Side-chain substitutions in a minibinder against asparagine synthase

The target, from the glutamine-hydrolyzing asparagine synthase of an Anaerolineaceae bacterium: MCGLFALIGAADAALGRRVADCLQHRGPDDSGVWASDRGTPVTLASTRLSIIDLSPAGHMPMHSADGRMVIVYNGEIYNFRELRAELEGRGETFQSQSDTEVLLAAYRCWGTHCVQRLRGMFAFAIWDMDKQQLFAARDRLGIKPLYWTESVRGLAIASELKGLLAGGLARASSICRHCTTTSPSTACRRRIPCWQVCRHCCPGIRSHGKPAA

The starting minibinder, 67 residues long: MLTLEEVLELALELLEDLDDDDDSDYEFVIIVPYADDDDDSLRLLIFFIDKDGGKKRAYVSEITIDQ

Modelled complex:
């Protein structure tokens, strides 16, 4: 339904727009792109189906209220009201009814441990400007897919493999759908669908001093 | 941008934090860029973390970004 993309290693808004256009099934008014202007070069892109999704959570990439984090997110956090109440008790404030805003606050409050508190179907990537790190996760069942690949331009993450191809970040020989054996919803639950956890599932794509290897 | 020492400290913290969980299963990745003091290249340290059925696993990888 929604598309997401993250690239760590290049700040390239034009690339982000090409990926968003590829991921978008409707008009361009359902997309957003963000690229860092200092520090680590980062590119984020997102798309949404505006015909169906009228929620405030449609604002992607979303900045935290303090501007120190940016998120792209696909899915739903079923317990976000419970989490919101707990986070308000810890001093967090919210401007919307969005589960996305709750997810950002959960990450700020609990760091990577926030994934243990999430109940839902999701895939997301958060660029944390304070820690200078990308944090990406998907639900444990993998209902919302998340793929990634290594490239000379950096590490790229996308909700669909075509987003990686459209960005020029993966060659067809580097994306090994058969090497991951299945989609995220099947027997490879322990592995992220594209390359990272299963680098040993695709030994022929390891670099031998060249990008193609 | 973090120094190599700061990245190594973060790596140790992430690996040790794997032991603090309750019964929840999870998976995530952390990507930490850094620059080597001896080198102008940008490097990405990549931590792949999961917990499945009470068993915690961490895989660490690194790539170098040509500038």
């Amino acid at each position: 339904m929604c598309g997401l993309f993250a690239l760590i290693g290049a700040a390239d808004a034009a690339l982000g727009r090409r990926v968003a256009d590829c991921l978008q099934h409707r008009g361009p008014d359902d997309s957003g792109v963000w690229a860092s202007d200092r520090g680590t070069p980062v590119t984020l892109a997102s798309t949404r189906l505006s015909i169906i999704d009228l929620s405030p959570a449609g604002h992607m990439p979303m900045h935290s209220a303090d501007g120190r984090m940016v998120i792209v997110y696909n899915g739903e956090i079923y317990n976000f009201r419970e989490l919101r109440a707990e986070l308000e008790g810890r001093g967090e404030t919210f401007q919307s009814q969005s589960d996305t805003e709750v997810l950002l606050a959960a990450y700020r409050c609990w760091g990577t441990h926030c994934v243990q508190r999430l109940r839902g179907m999701f895939a997301f990537a958060i660029w944390d400007m304070d820690k200078q790190q990308l944090f990406a996760a998907r639900d444990r069942l993998g209902i919302k897919p998340l793929y990634w690949t290594e490239s000379v331009r950096g590490l790229a993450i996308a909700s669909e493999l075509k987003g990686l191809l459209a960005g020029g970040l993966a060659r067809a020989s580097s994306i090994c759908r058969h090497c991951t054996t299945t989609s995220p919803s099947t027997a490879c639950r322990r592995r992220i669908p594209c390359w990272q956890v299963c680098r040993h599932c695709c030994p022929g794509i390891r670099s031998h001093g060249k990008p193609a290897a | 941008m973090l120094t190599l020492e700061e990245v190594l400290e973060l790596a140790l913290e992430l690996l040790e934090d794997l032991d603090d969980d309750d019964d929840s299963d999870y998976e995530f990745v952390i990507i930490v860029p850094y620059a080597d003091d001896d080198d102008d290249s940008l490097r990405l340290l990549i931590f792949f973390i999961d917990k499945d059925g009470g068993k915690k696993r961490a895989y660490v990888s690194e790539i170098t970004i040509d500038q």

The site centres on a target strand whose Leu134 and Ala136 form backbone hydrogen bonds with Ile31 and Val29 in the binder's first strand. Binder Phe28 lies against target Thr112, Val115, Phe135 and Ala137, while the binder's second and third strands cover target Ile8, Trp148 and Leu155. The target's Arg138, Arg140 and Glu150 add charge around these largely nonpolar patches.

All structures here are computed, and the effect of each sequence change is inferred from those predictions rather than measured. Each design is made from the template, meaning the best design so far.

1. Upon M1K, D21Y, F28Y and V32P, the complex is predicted to form far less readily. No reliable binding arrangement emerges. Proline at binder position 32 removes a backbone NH and may distort the first strand, while Tyr28 brings a hydroxyl toward target Phe135, but neither effect is isolated. The starting design remains the template.

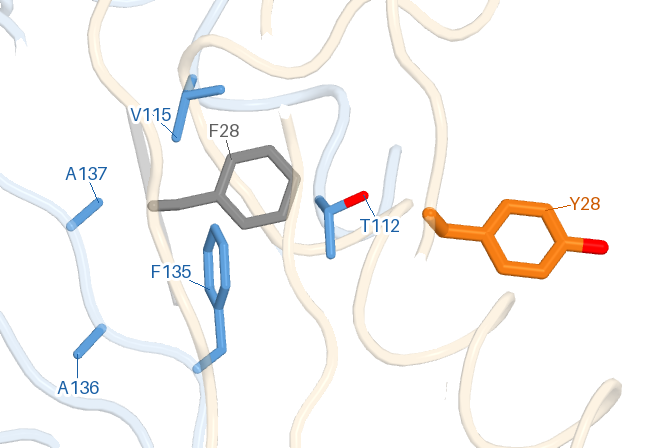
F28Y laid onto the template's pose near target Thr112, Val115 and Phe135, with the old side chain gray, the new one orange and target residues blue. In every panel, a dashed line is a polar contact in that particular model; the discussion ignores those that don't recur across predictions.

2. Due to L2R, V32L, L42M and S61R, the modelled interaction is reinforced. In a binder loop, Arg2 hydrogen-bonds to the backbone of target Lys131 and Gln132, where leucine made no lasting contact. In the binder's strands, Leu32 rests more fully on target Gln133, Met42 reaches target Gly9 as well as Pro41, and Arg61 forms a salt bridge with target Glu150. Binder Tyr59 also engages target Arg199. Longer side chains plausibly help by spanning gaps, though the credit cannot be divided. This design becomes the template.

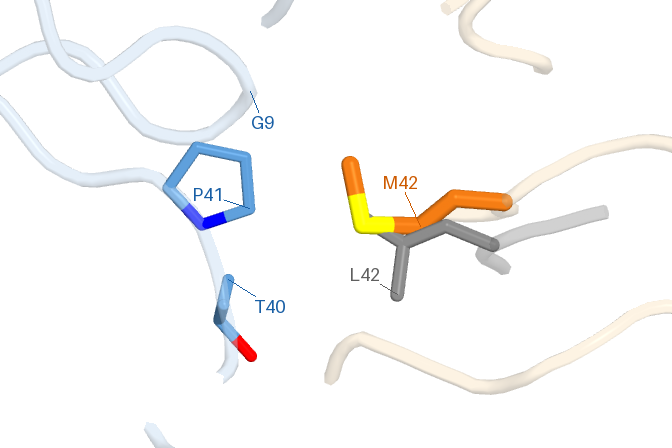
L42M beside target Gly9, Thr40 and Pro41.

3. With S41V and Y59Q in place, the binder is predicted to underperform the template. In its third strand, Gln59 loses the packing and hydrogen bond that tyrosine made with target Arg199, and the binder shifts. Binder position 41 has no stable contact either way, so the lost ring is the likelier cause. The template stays.

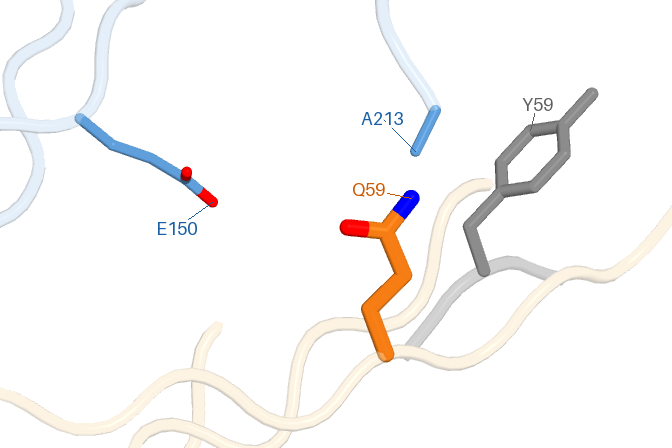
Y59Q, with the old binder laid onto the new pose, and target Glu150 and Ala213.

4. Introduced into this binder, D50L and Y59R are a large setback for predicted binding. The binder cannot be placed with confidence. Its Asp50 had no regular partner, but its Tyr59 lay against target Arg199, which might repel an arginine. Neither substitution is kept.

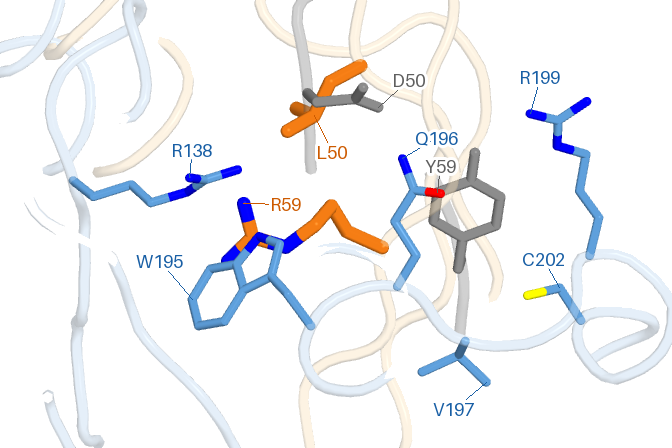
Y59R and D50L laid onto the template's pose, with target Arg138, Trp195 and Arg199.

5. Modelling suggests that, upon R2Q, P33D, R43Y and F48V, the binder loses much of its affinity. With no dependable complex, only the old contacts offer clues: binder Arg2 bonded to the target backbone, Pro33 met target Thr40, and Phe48 covered target Trp148 and Trp195. Valine may be too small to span those tryptophans. The template is unchanged.

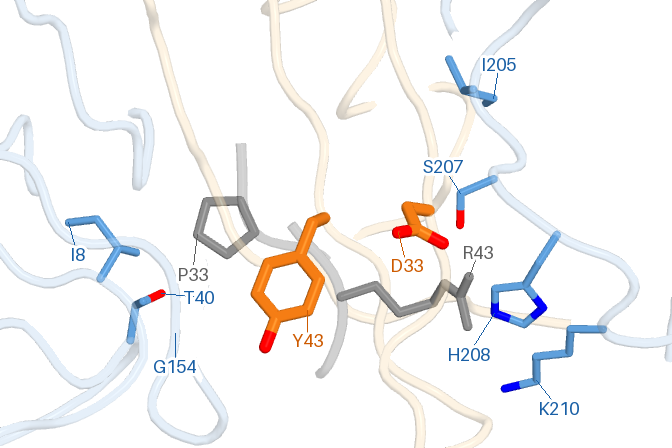
P33D and R43Y laid onto the template's pose, with target Ile8, Thr40 and Gly154.

6. Upon E27G and I65V, the complex is expected to form more readily. In the binder's first strand, Gly27 gives up glutamate's salt bridge and backbone hydrogen bond to target Arg138, and its hydrogen bond to target Trp195. In the third strand, Val65 keeps target Arg153 and Gly154 and adds Gly9. The binder shifts, bringing its Leu44 onto target Gly154 and Leu155 while its Tyr59 leaves target Arg199. Better nonpolar seating may outweigh the lost polar contacts, though neither substitution is tested alone. This design becomes the template.

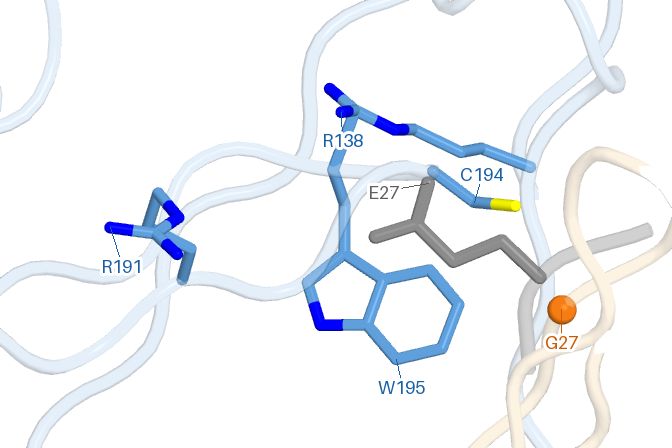
E27G near target Arg138, Cys194 and Trp195.

7. With V29M and I30V, the predicted interaction is essentially undisturbed. Binder Met29 keeps the backbone bond to target Ala136 and the contact with Trp195, and extends to target Trp148 and Ile157. Binder position 30 trades target Phe135 for Gln133. The added contacts bring no clear gain, and the template stays.

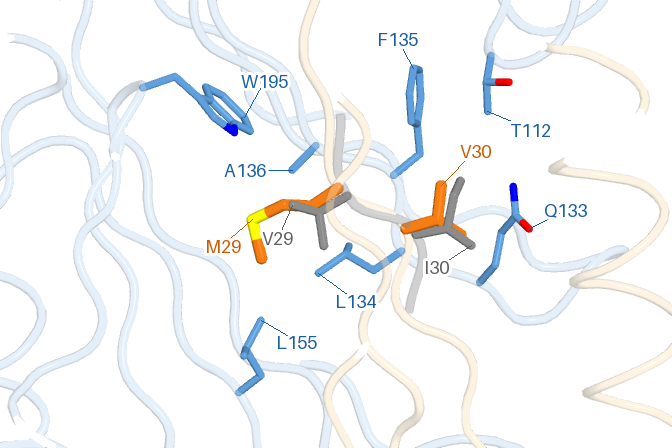
V29M and I30V with target Gln133, Phe135, Ala136 and Trp195.

8. With L10V, S24H, F28Q and L32H in place, the modelled binder appears to fall far short of the template. Binder Gln28 retains target Ala137 but loses Thr112 and Phe135, and in the shifted complex binder Tyr26 leaves target Val115 and Gln116. Binder His32 still meets target Gln133, and positions 10 and 24 were marginal already. A polar amide probably replaces the Phe28 ring poorly. The design is set aside.

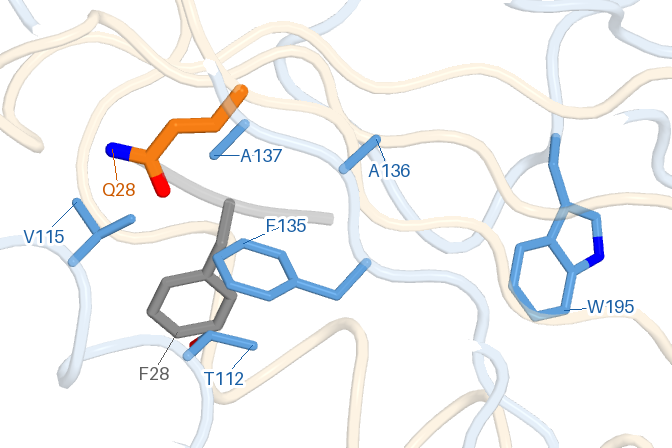
F28Q with target Thr112, Phe135 and Ala137.

9. Introduced together, Y26K, F28W, I49L and D50A are a severe setback for computed binding. Binder Trp28 keeps phenylalanine's partners, but Lys26 leaves target Gln116 for Asp139 and the Leu118 backbone. Binder Ala50 loses target Pro193, and Leu49 has no steady partner. The binder moves, perhaps to accommodate the larger ring, and its Val29 parts from target Trp195. None of these substitutions is carried forward.

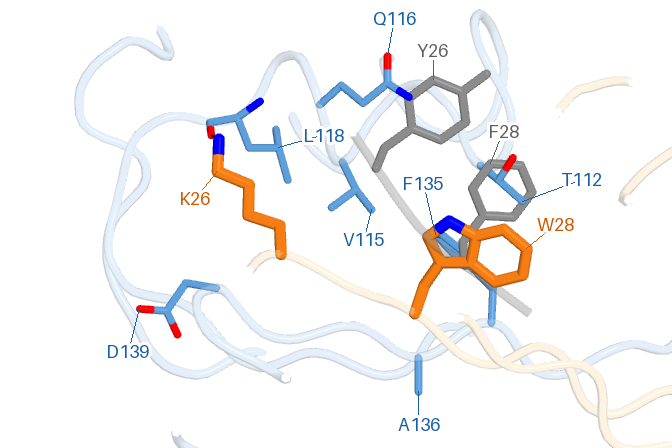
F28W and Y26K with target Val115, Gln116, Phe135 and Asp139.

10. Modelling suggests that, upon V29I, I30V, P33E and F48M, affinity drops sharply. Binder Ile29 and Val30 preserve the earlier contacts, and Glu33 hydrogen-bonds to target Thr40, where proline rested. Binder Met48, however, reaches target Trp148 without Trp195, and binder Phe28 slips off target Thr112. Losing the ring at position 48 is one plausible cause. The template stands.

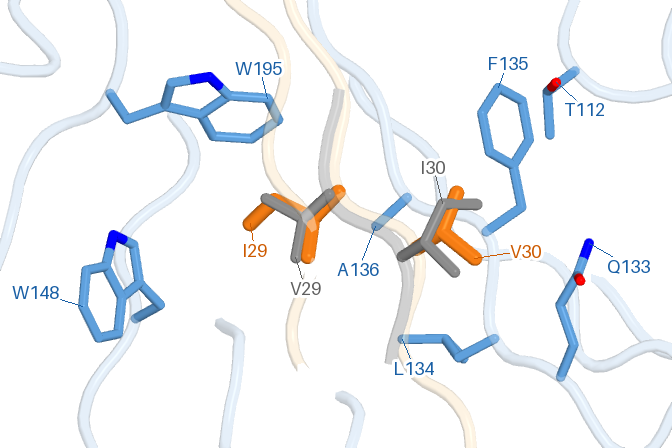
V29I and I30V with target Gln133, Phe135, Ala136 and Trp195.

11. Upon F48M and D66H, the complex is predicted to form much less readily. Binder Met48 again misses target Trp195, and His66, in the binder's tail, loses aspartate's backbone hydrogen bond to target Val152 as the pose changes. The recurrence suggests that a flat ring suits the tryptophans better than a flexible chain, although F48M is never tested alone. Both substitutions are dropped.

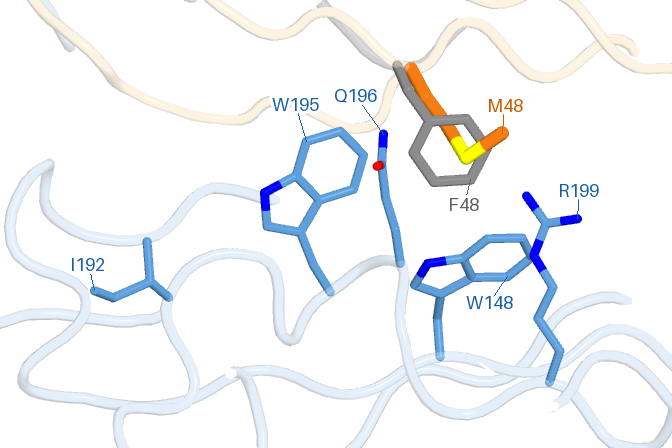
F48M with target Trp148, Ile192 and Trp195.

12. Due to D22E, D25K, R61K and I63F, the modelled interaction is badly undermined. No trustworthy complex results. Binder loop residue Asp25 had a salt bridge with target Arg140, so lysine could turn attraction into repulsion. Binder Phe63 may also crowd target Gly154 and Leu155, where isoleucine fitted. The template is retained.

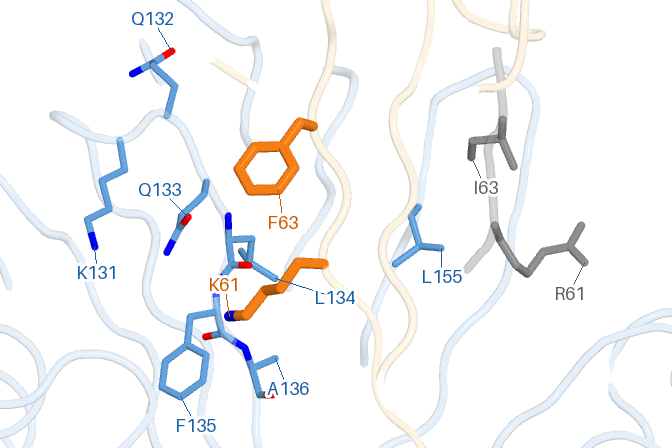
R61K and I63F laid onto the template's pose, with target Leu134, Phe135 and Leu155.

13. With F28Y, L44V, I46V and F48N in place, the binder is expected to underperform the template by a wide margin. Its placement is uncertain. Shortening its Leu44 and Ile46 probably thins the cover over target Leu155, while Tyr28 and Asn48 bring polar groups to the aromatic patches that phenylalanines occupied. The template stays.

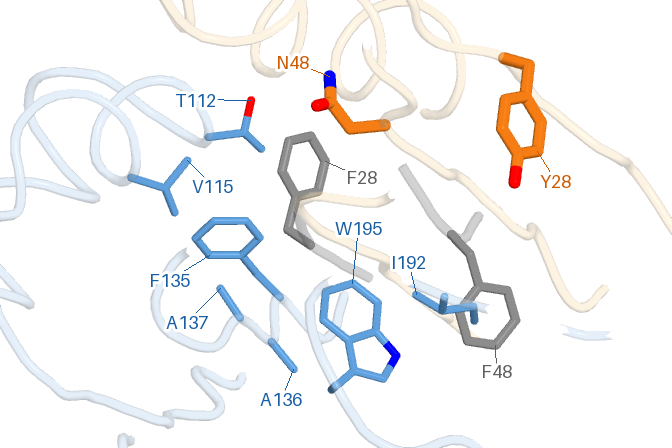
F28Y and F48N laid onto the template's pose, with target Thr112, Phe135 and Trp195.

14. Introduced into this binder, D22Y, D25S, D52E and V65T are a major setback for predicted binding. There is no credible pose to inspect. In the template, binder Asp22 hydrogen-bonds to target Gln116 and Asp25 pairs with target Arg140, so removing both carboxylates may release that loop. Binder Thr65 also puts a hydroxyl where valine met target Gly9 and Gly154. Nothing is kept.

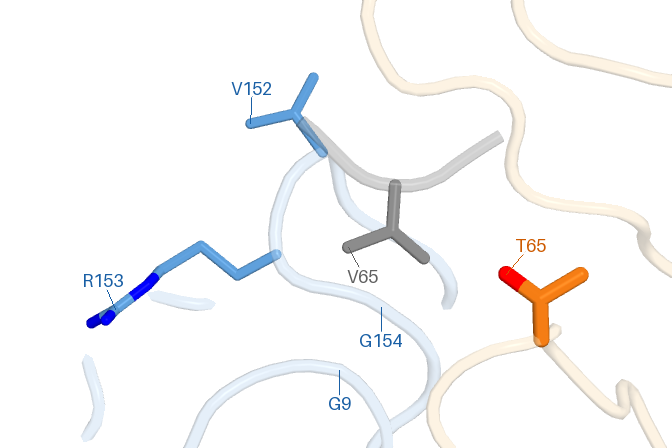
V65T laid onto the template's pose near target Gly9, Arg153 and Gly154.

15. Modelling suggests that, upon I30V and I31V, the binder retains about the same affinity. Its Val30 only grazes target Phe135. Its Val31 loses target Leu155 but keeps Ile8 and the backbone bond to Leu134. Valine, like isoleucine, is branched and favours strands, which may explain the tolerance. The template is not replaced.

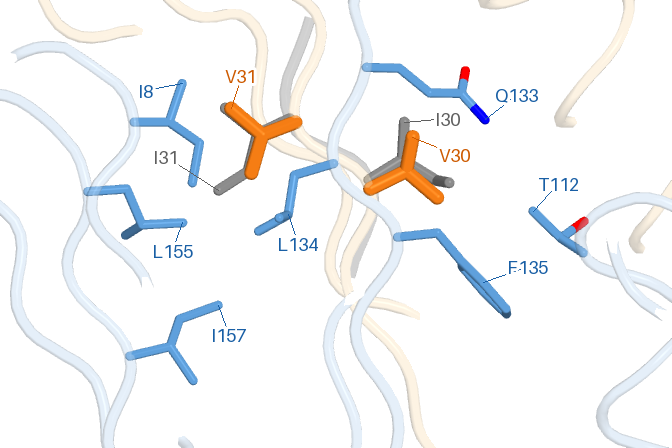
I31V and I30V with target Ile8, Leu134, Phe135 and Leu155.

16. Upon D20E, L44F, I49F and D66E, the complex is computed to form less readily. Binder Phe44 holds target Ile8 but loses Gly154 and Leu155, Glu20 leaves target His113, and Glu66 loses the backbone bond to target Val152. Binder Phe49 finds no partner. The bulkier residue at position 44 may lift the sheet, since binder Ile63 and Val65 also lose contacts. The template remains.

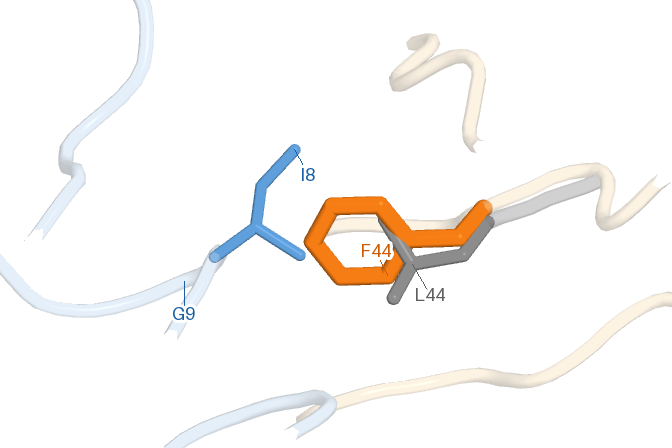
L44F, with the old binder laid onto the new pose, beside target Ile8 and Gly9.

17. Due to D17Y, D20H, D22V and L44A, the predicted interaction is greatly weakened. No convincing arrangement is found. The binder loses aspartates that faced target His113 and Gln116, and its Ala44 is probably too short to fill leucine's place against target Ile8 and Leu155. Either loss could matter, and the design is discarded.

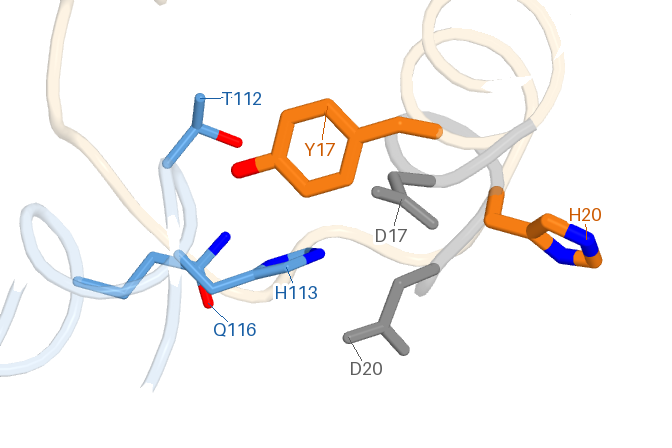
D17Y and D20H laid onto the template's pose near target Thr112, His113 and Gln116.

18. With D20S, Y26L, I31V and F48L in place, the modelled binder appears to trail far behind the template. It shifts, with Ser20 off target His113, Leu26 off target Val115 and Gln116, and Leu48 off both target tryptophans. Binder Val31 even loses the backbone bond to target Leu134. Since I31V is tolerated in design 15, the other substitutions, particularly the lost rings, are likelier causes. The template stays.

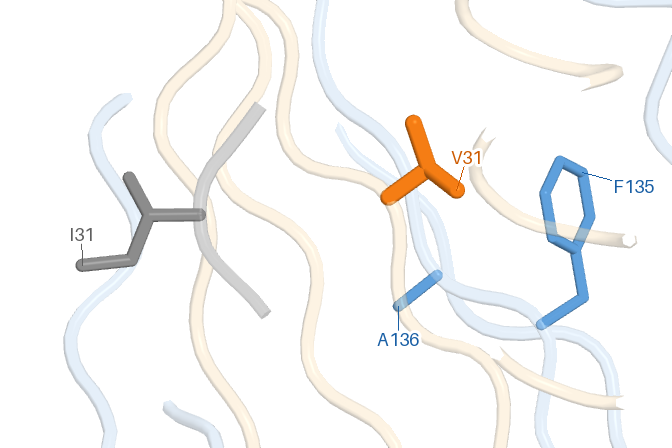
I31V, with the old binder laid onto the new pose, and target Phe135 and Ala136.

The best design by prediction is design 6, which carries L2R, E27G, V32L, L42M, S61R and I65V: MRTLEEVLELALELLEDLDDDDDSDYGFVIILPYADDDDDSMRLLIFFIDKDGGKKRAYVREITVDQ

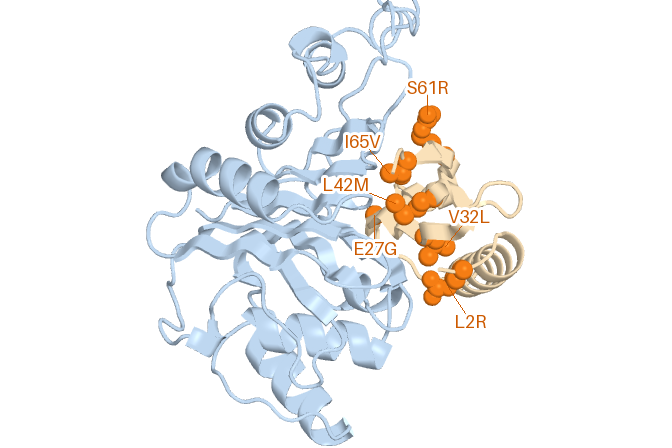
The whole final complex, with the target pale blue, the binder pale orange and side chains that differ from the start as orange spheres.

The predictions favour a binder that pairs its backbone at positions 29 and 31 with target Ala136 and Leu134, with some freedom among nonpolar side chains at positions 29 to 31. Around that strand they favour aromatic rings: binder Tyr26 on target Val115 and Gln116, Phe28 on target Thr112 and Phe135, and Phe48 on target Trp148 and Trp195. Every design that changes one of these fares far worse, though always with other substitutions present. The target surface around Ile8, Gly9, Gly154 and Leu155 appears to suit nonpolar, nonaromatic side chains, as in binder Met42, Leu44, Ile46, Ile63 and Val65.

At the rim, the favoured design places binder Asp20, Asp22 and Asp25 by target His113, Gln116 and Arg140. It also pairs binder Arg61 with target Glu150, and bonds binder Arg2 and Asp66 to the target backbone at Lys131 and Val152. A salt bridge to target Arg138 appears dispensable. Judging from these grouped substitutions, the predictions argue against replacing the rings at binder positions 26, 28 and 48, resizing Leu44, stripping charge from the acidic loop, or putting proline at position 32.